The target is alanine--tRNA ligase from Bacteroidales, possibly a single domain of it.

Target sequence: MRKQLEDYMREKAGVLKTQLLARASDRRGVKLIHYTGKGNPDILKDIAFRIKEETAESFMIAAGIIEDSKCTLLVMLSDDLVAGGLNAAKLVKDAARHIQGGGGGQPHFATAGGKNIDGLSAAVDAVIDAAGMR

Starting binder sequence: DFEEALRIIYRIARLFRYFYERNRGRLSRRQARMFEYEMYSLQDMLEQLESMSEEEEDEEELEFILENAEEQAYRLFEKFLREV

Modelled complex:
């Protein structure tokens, strides 16, 4: 059981990571990895840490995840963006109003949860806009 | 009761830290880093809740953060037990 679950999570995270990286766009020299859709928030968190560990480039992850009747907003920032003044915790806290939610975290990584799924796309857009990655 | 709920979440977080420290060697470096960030995020929410409750700030926002902290605490424990 535990080994099967671990294998499943690893495989699923690897496939989705590849898809997200393939869709990434360049915004003023920053790789913007953007996602909104159904998923498991824990898988997206694992993907974010894999990308941060594997990427030497400037990057930002802005993701909205729908699971059941709830949603999660996730932001991760490369070290240079944080050094430049961006703060993932601030970005998610400010955007959480769109999903009737709240959350927090660290300057490099933060999440917020909410109940207003209809507002999730707007929340992700607000994070990208506030970070200057329009 | 808000104060009681907050105390329960603190206890869950402390209990999780105890099990994590004794079993972290069974995790990959990436998994351990992820759990450390999630524990920090939970602590940040708990500190926000204490500050907001003392200042009688937005009651609706307070409730949203409390619900998310509670869910994160239980989900974190469940996830750890699944991976260890």

All structures and binding changes here are computed predictions, not experimental observations.

Would histidine in place of Arg30, phenylalanine in place of Tyr37 and isoleucine in place of Asn68 change the binder's predicted grip? Yes, it weakens. Originally, Arg30 pairs with target Glu53, Tyr37 touches target Phe49, and Asn68 hydrogen-bonds to the target's backbone. The mutant cannot be placed reliably, so no single mutation takes the blame. The starting sequence remains the working design.

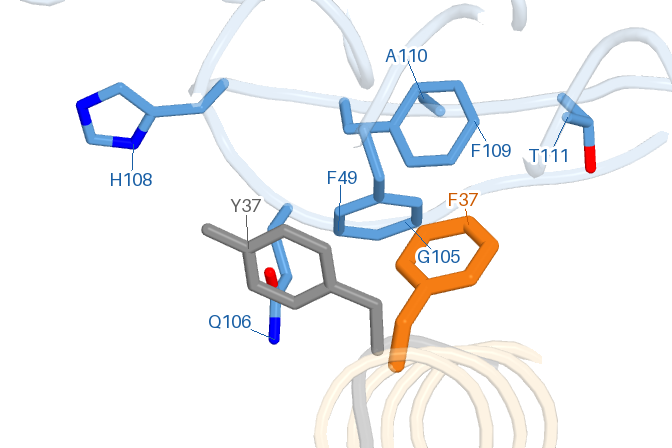
Phenylalanine in place of Tyr37 near target Phe49, Gln106 and Phe109, with the old side chain gray, the new one orange and the target blue. The close-ups each come from a single predicted structure, whose polar contacts are dashed; the text goes by what most predictions agree on, which may be fewer bonds.

Will methionine in place of Asn68 strengthen predicted binding? Yes, greatly. This third-helix position gives up hydrogen bonds to target Gly102 and Gly113 but still rests against Gly113. A flexible, nonpolar chain may suit the flat surface that glycines offer. Binder Tyr37 also shifts, reaching target Lys45 and Ala110 and forming a backbone hydrogen bond with Gln106. Met68 joins the working design.

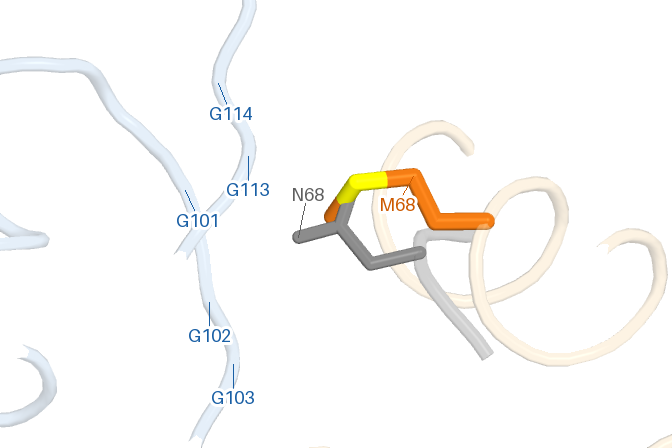
Methionine in place of Asn68, near target Gly102 and Gly113.

Would aspartate in place of Phe64, leucine in place of Ile65 and glutamine in place of Glu70 likely compromise the hold? Yes, it is predicted to loosen. In the third helix, Asp64 forms a salt bridge with target Lys115 but loses the ring's contact with Gly114. Position 65 moves from target Gly101 to Gly102, while position 70 makes no lasting contact either way. None is kept.

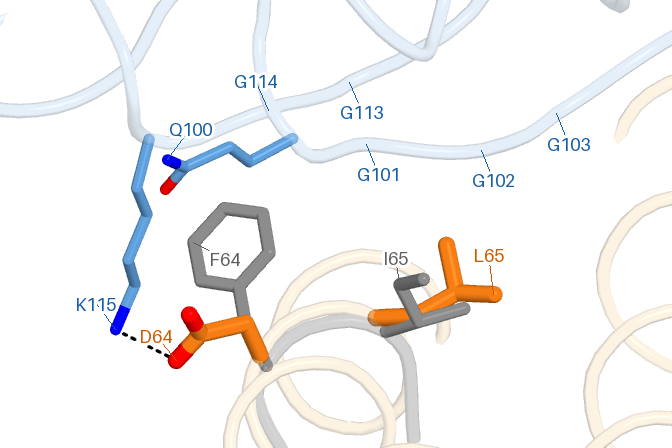
Aspartate in place of Phe64 and leucine in place of Ile65, near target Gly101, Gly102 and Lys115.

Is it true that tryptophan in place of Arg30 would boost affinity? No, predicted affinity falls sharply. The ring lies against target Asp46 and Phe49, but the salt bridge from the binder's second helix to target Glu53 disappears. That pairing seems worth keeping despite the nearby positive charge of target Arg50. Arg30 stays.

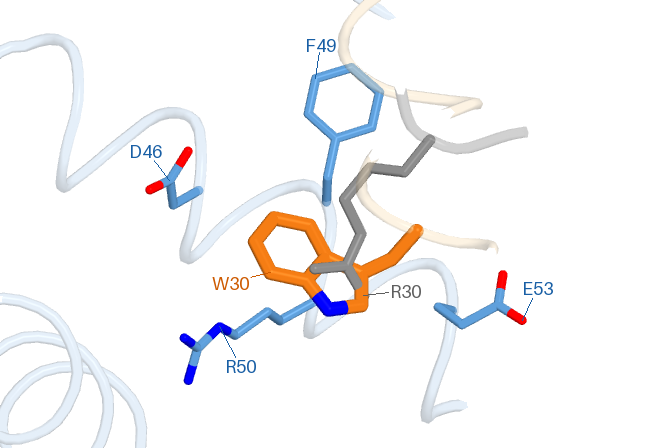
Tryptophan in place of Arg30, near target Asp46, Phe49 and Glu53.

Does phenylalanine in place of Gln48 make the modelled complex less stable? Yes, much less. This second-helix position trades a hydrogen bond to the backbone of target Gly101 for contact with Gly102. Binder Tyr37 also loses its recently gained contacts, so the cost may extend beyond the mutated site. The mutation is dropped.

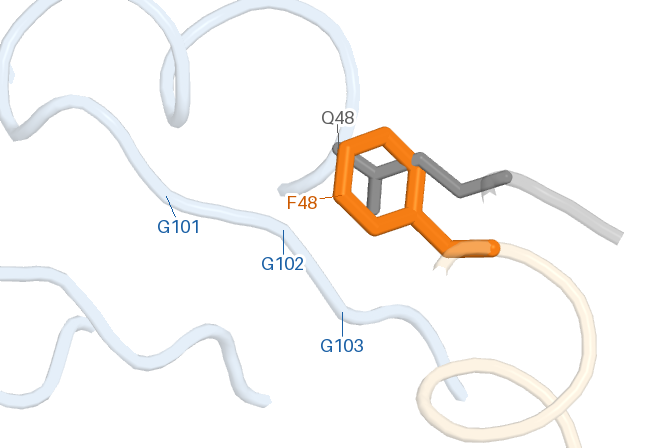
Phenylalanine in place of Gln48, beside target Gly101 to Gly103.

Would tryptophan in place of Arg30, aspartate in place of Arg33 and phenylalanine in place of Gln48 alter predicted binding? Yes, it becomes far weaker, with no dependable bound structure. The mutations at 30 and 48 are already costly alone, so this step says little about position 33, beside target Phe49. The working design stands.

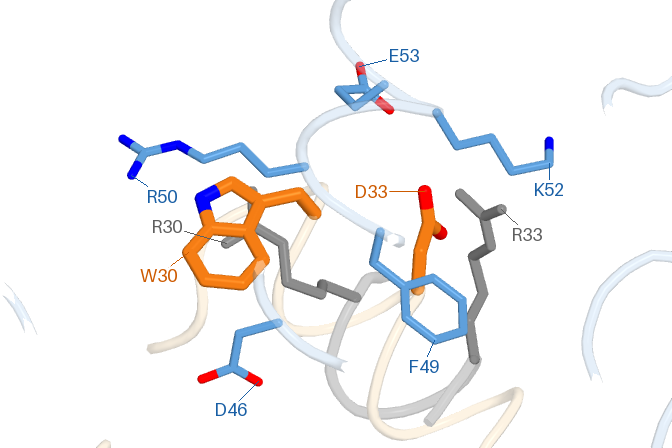
Tryptophan in place of Arg30 and aspartate in place of Arg33, near target Phe49 and Glu53.

Will leucine in place of Ile65, alone, help the binder engage? No, modelled engagement is much weaker. Leucine keeps the contact with target Gly101 and adds Gly102, which hardly explains a loss. Binder Tyr37 again slips from target Lys45 and Ala110, suggesting that the altered branching disturbs the wider fit. Ile65 stays.

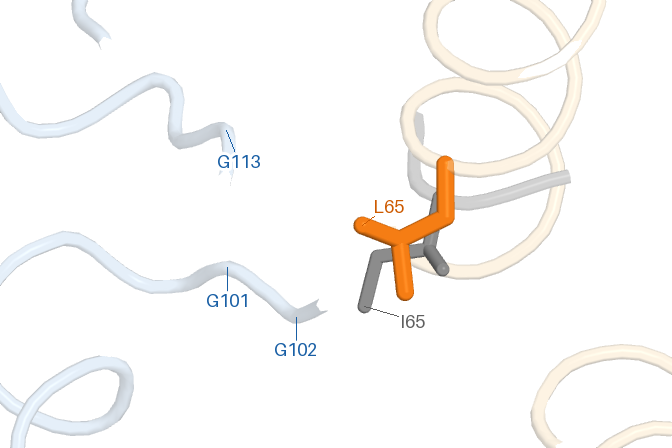
Leucine in place of Ile65, near target Gly101 and Gly102.

Would arginine in place of Lys79 likely compromise the hold? Yes, severely in the prediction. This third-helix lysine has no persistent partner, whereas arginine pairs with target Asp42 but also approaches the positive Lys45. Repulsion, along with another shift of binder Tyr37, may outweigh the new bridge. Lys79 is retained.

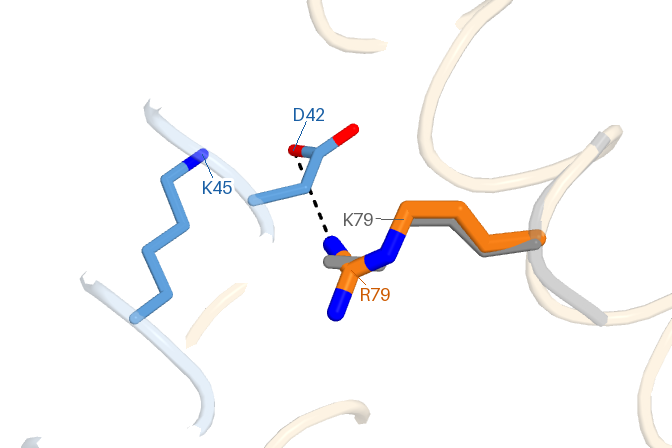
Arginine in place of Lys79, near target Asp42 and Lys45, with the old binder overlaid on the new pose.

Is it true that aspartate in place of Phe64, by itself, would raise affinity? No, computed affinity drops steeply. The salt bridge to target Lys115 forms, but contact with Gly114 goes and binder Tyr37 shifts. An exposed charge pair seems a poor substitute for the ring's broad surface. Phe64 stays.

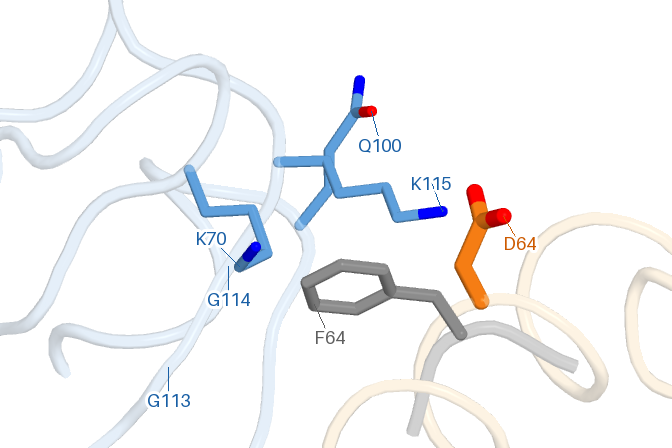
Aspartate in place of Phe64, near target Gly114 and Lys115.

Do tryptophan in place of Arg30, alanine in place of Ser41 and aspartate in place of Phe64 destabilize the association? Yes, the predicted loss is large. Trp30 touches target Glu53 without a salt bridge, and Asp64 finds no stable partner. Second-helix position 41 only grazes the target's glycine-rich loop before and after, and its share is unclear. All are discarded.

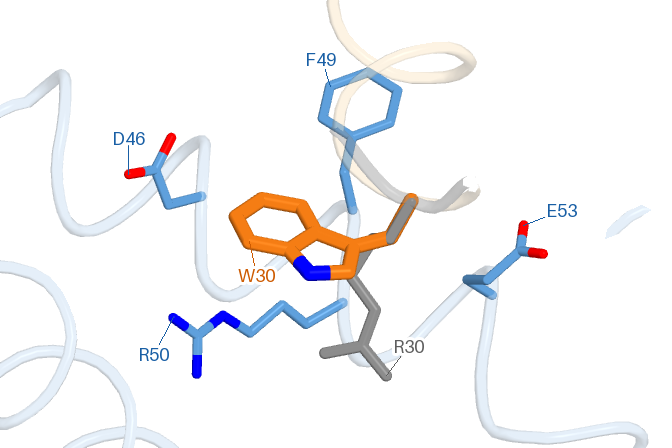
Tryptophan in place of Arg30, near target Asp46, Arg50 and Glu53, with the old binder overlaid on the new pose.

Would aspartate in place of Arg33, alone, make any difference? Yes, predicted binding is stronger. This second-helix position keeps its contact with target Phe49 and adds a hydrogen bond to His108, plausibly because a carboxylate is a good acceptor for histidine. Asp33 enters the working design.

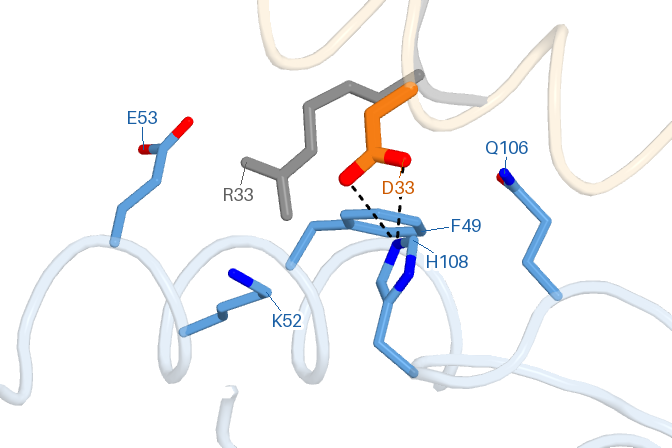
Aspartate in place of Arg33, near target Phe49 and His108.

Will alanine in place of Asp44, phenylalanine in place of Gln48 and aspartate in place of Phe64 improve engagement? No, it is predicted to be far weaker, and the binder's placement is uncertain. Alanine cannot reproduce second-helix Asp44's bonds to target Lys93 and the Gly105 backbone, but the other mutations could also account for the loss. None carries forward.

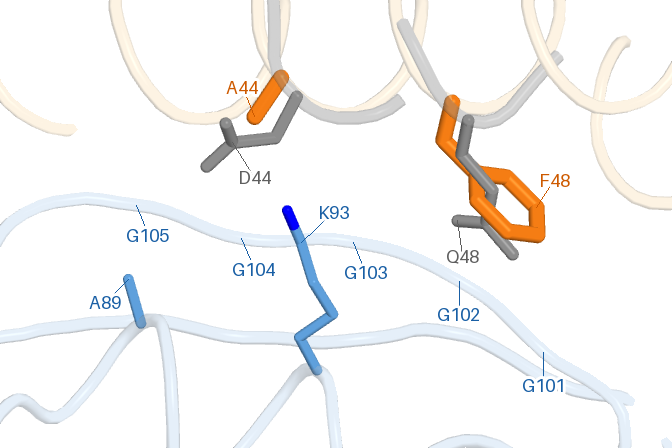
Alanine in place of Asp44 and phenylalanine in place of Gln48, near target Lys93 and Gly101 to Gly105.

Would aspartate in place of Tyr37, phenylalanine in place of Gln48 and leucine in place of Ile65 likely compromise the hold? No, it is expected to tighten. Position 37 gives up hydrogen bonds to target Lys45, Gln106 and Thr111 and takes over binder Asp33's bond to His108. Phe48 covers target Gly101 and Gly102, while Leu65 touches Gly101. Both were harmful alone, each displacing Tyr37, so replacing the tyrosine may let them fit, though no mutation can claim sole credit. All three join the working design.

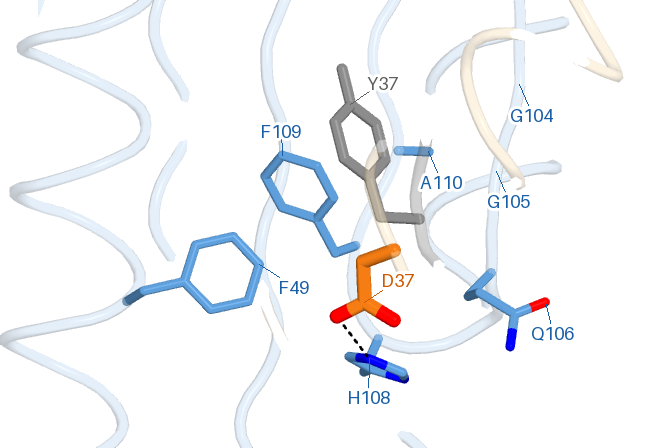
Aspartate in place of Tyr37, near target Phe49, His108 and Phe109.

Is it true that leucine in place of Glu61 would boost affinity? No, predicted affinity plunges. In the third helix, glutamate just brushes target Gln100, while leucine settles against Gly114 and Lys115. Binder Ser41 and Arg75 lose hydrogen bonds to target Thr111 and Asn40, so the new contact may pull the binder out of position. Glu61 stays.

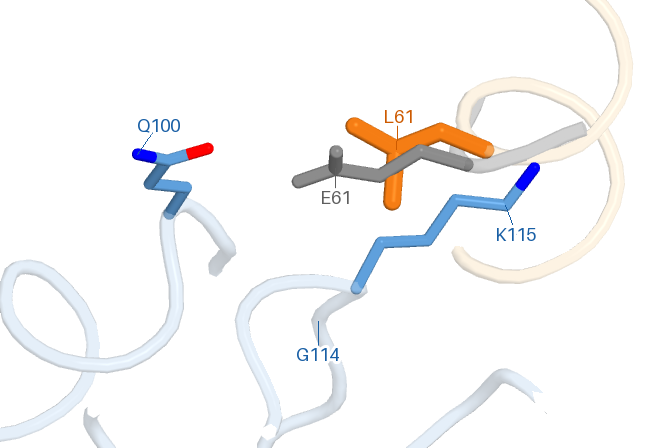
Leucine in place of Glu61, near target Gln100, Gly114 and Lys115, with the old binder overlaid on the new pose.

Does glycine in place of Glu56 make the association less stable? No, computed stability is about the same. Neither residue in this binder loop keeps contact with the target, which probably explains the tolerance. The working design is unchanged.

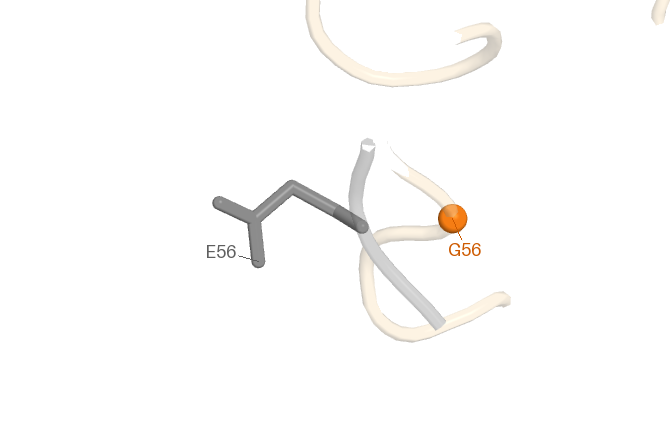
Glycine in place of Glu56, with no target residue close enough to draw.

Would threonine in place of Ser41, glutamine in place of Phe64 and leucine in place of Arg75 change predicted binding? Yes, it weakens drastically, leaving no trustworthy pose. Beforehand, Ser41 hydrogen-bonds to target Gly104 and Thr111, Phe64 leans on Lys70 and Lys115, and third-helix Arg75 pairs with target Asp42 and Glu67. Leucine cannot make those salt bridges, but the effects are inseparable. All are dropped.

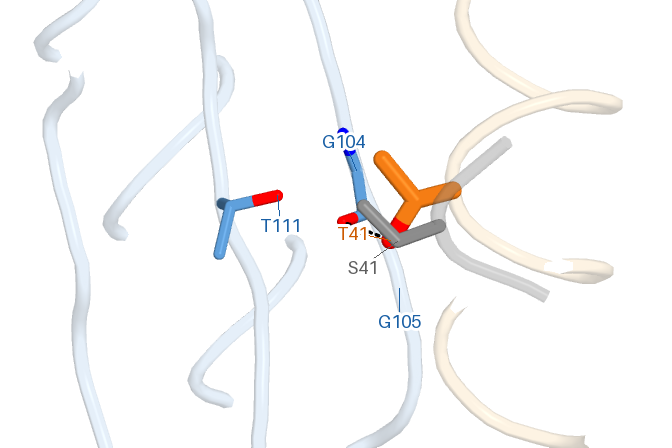
Threonine in place of Ser41, near target Gly104, Gly105 and Thr111.

Will aspartate in place of Glu60 strengthen engagement? No, it is predicted to be about as strong. This third-helix side chain shortens but keeps its charge, and neither version holds on to the target. Glu60 stays.

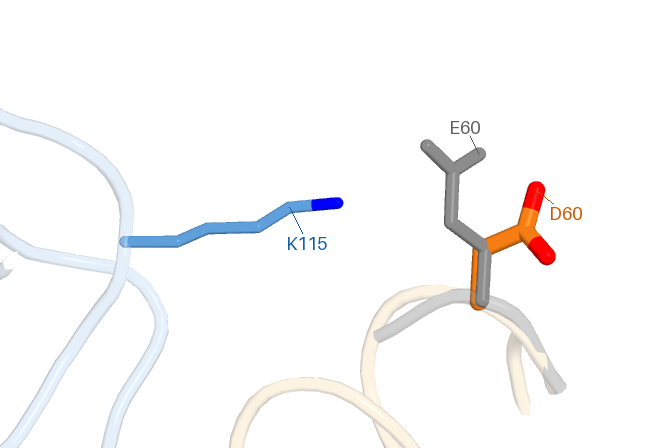
Aspartate in place of Glu60, near target Lys115.

Would asparagine in place of Asp37 likely compromise the hold? Yes, the modelled hold is far looser. Asparagine still touches target Phe49 and Phe109 and bonds with Gln106 and the Phe109 backbone, but loses His108. Although binder Asp33 regains that histidine, Met45 leaves target Gly103 and Lys79 loses a salt bridge to target Asp42. Since the side chains are similar in size, the charge seems to matter. Asp37 stays.

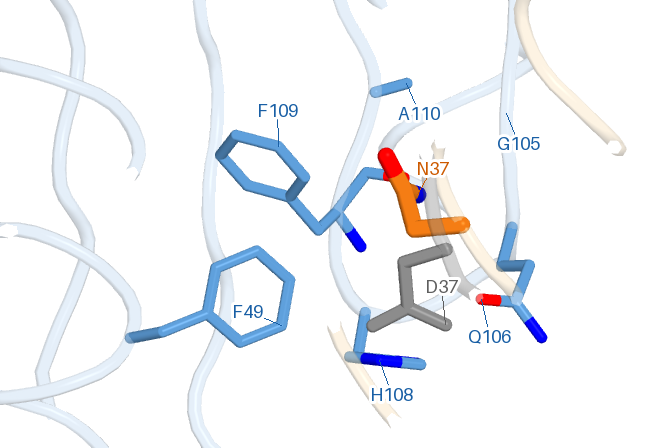
Asparagine in place of Asp37, near target Phe49, His108 and Phe109.

The best design carries Asp33, Asp37, Phe48, Leu65 and Met68. It has a confidently modelled interface and is predicted to bind far better than the start.

Final binder sequence: DFEEALRIIYRIARLFRYFYERNRGRLSRRQADMFEDEMYSLQDMLEFLESMSEEEEDEEELEFLLEMAEEQAYRLFEKFLREV

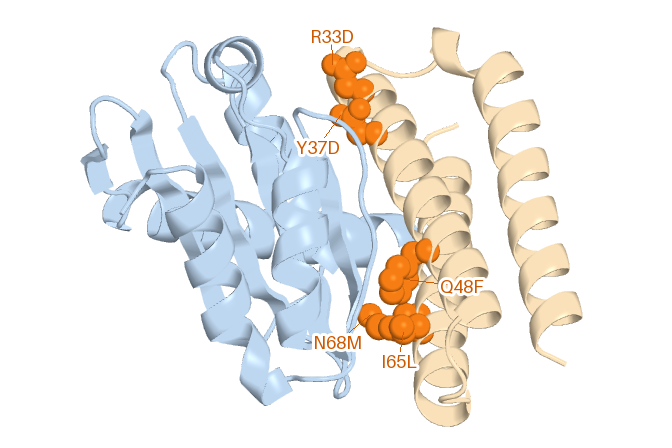
The final complex, with the target pale blue, the binder pale orange and side chains that differ from the start as orange spheres.

The predictions favor a binder that covers the target's glycine-rich surface with nonpolar side chains: Met68 over Gly113 and Gly114, with Phe64 alongside. Phe48 and Leu65 suit target Gly101 too, but are favored only in combination with Asp37. Near target Phe49 and His108, aspartates are preferred at binder positions 33 and 37.

The favored design also keeps polar anchors: binder Arg30 to target Glu53, Ser41 to Gly104 and Thr111, Asp44 to Lys93, and Arg75 to Asp42 and Glu67. Of these, only Arg30 is tested alone. Binder positions 56 and 60 tolerate the mutations tried. The predictions argue against tryptophan at 30, asparagine at 37, leucine at 61, aspartate at 64 and arginine at 79, each of which gains a local contact while giving up others.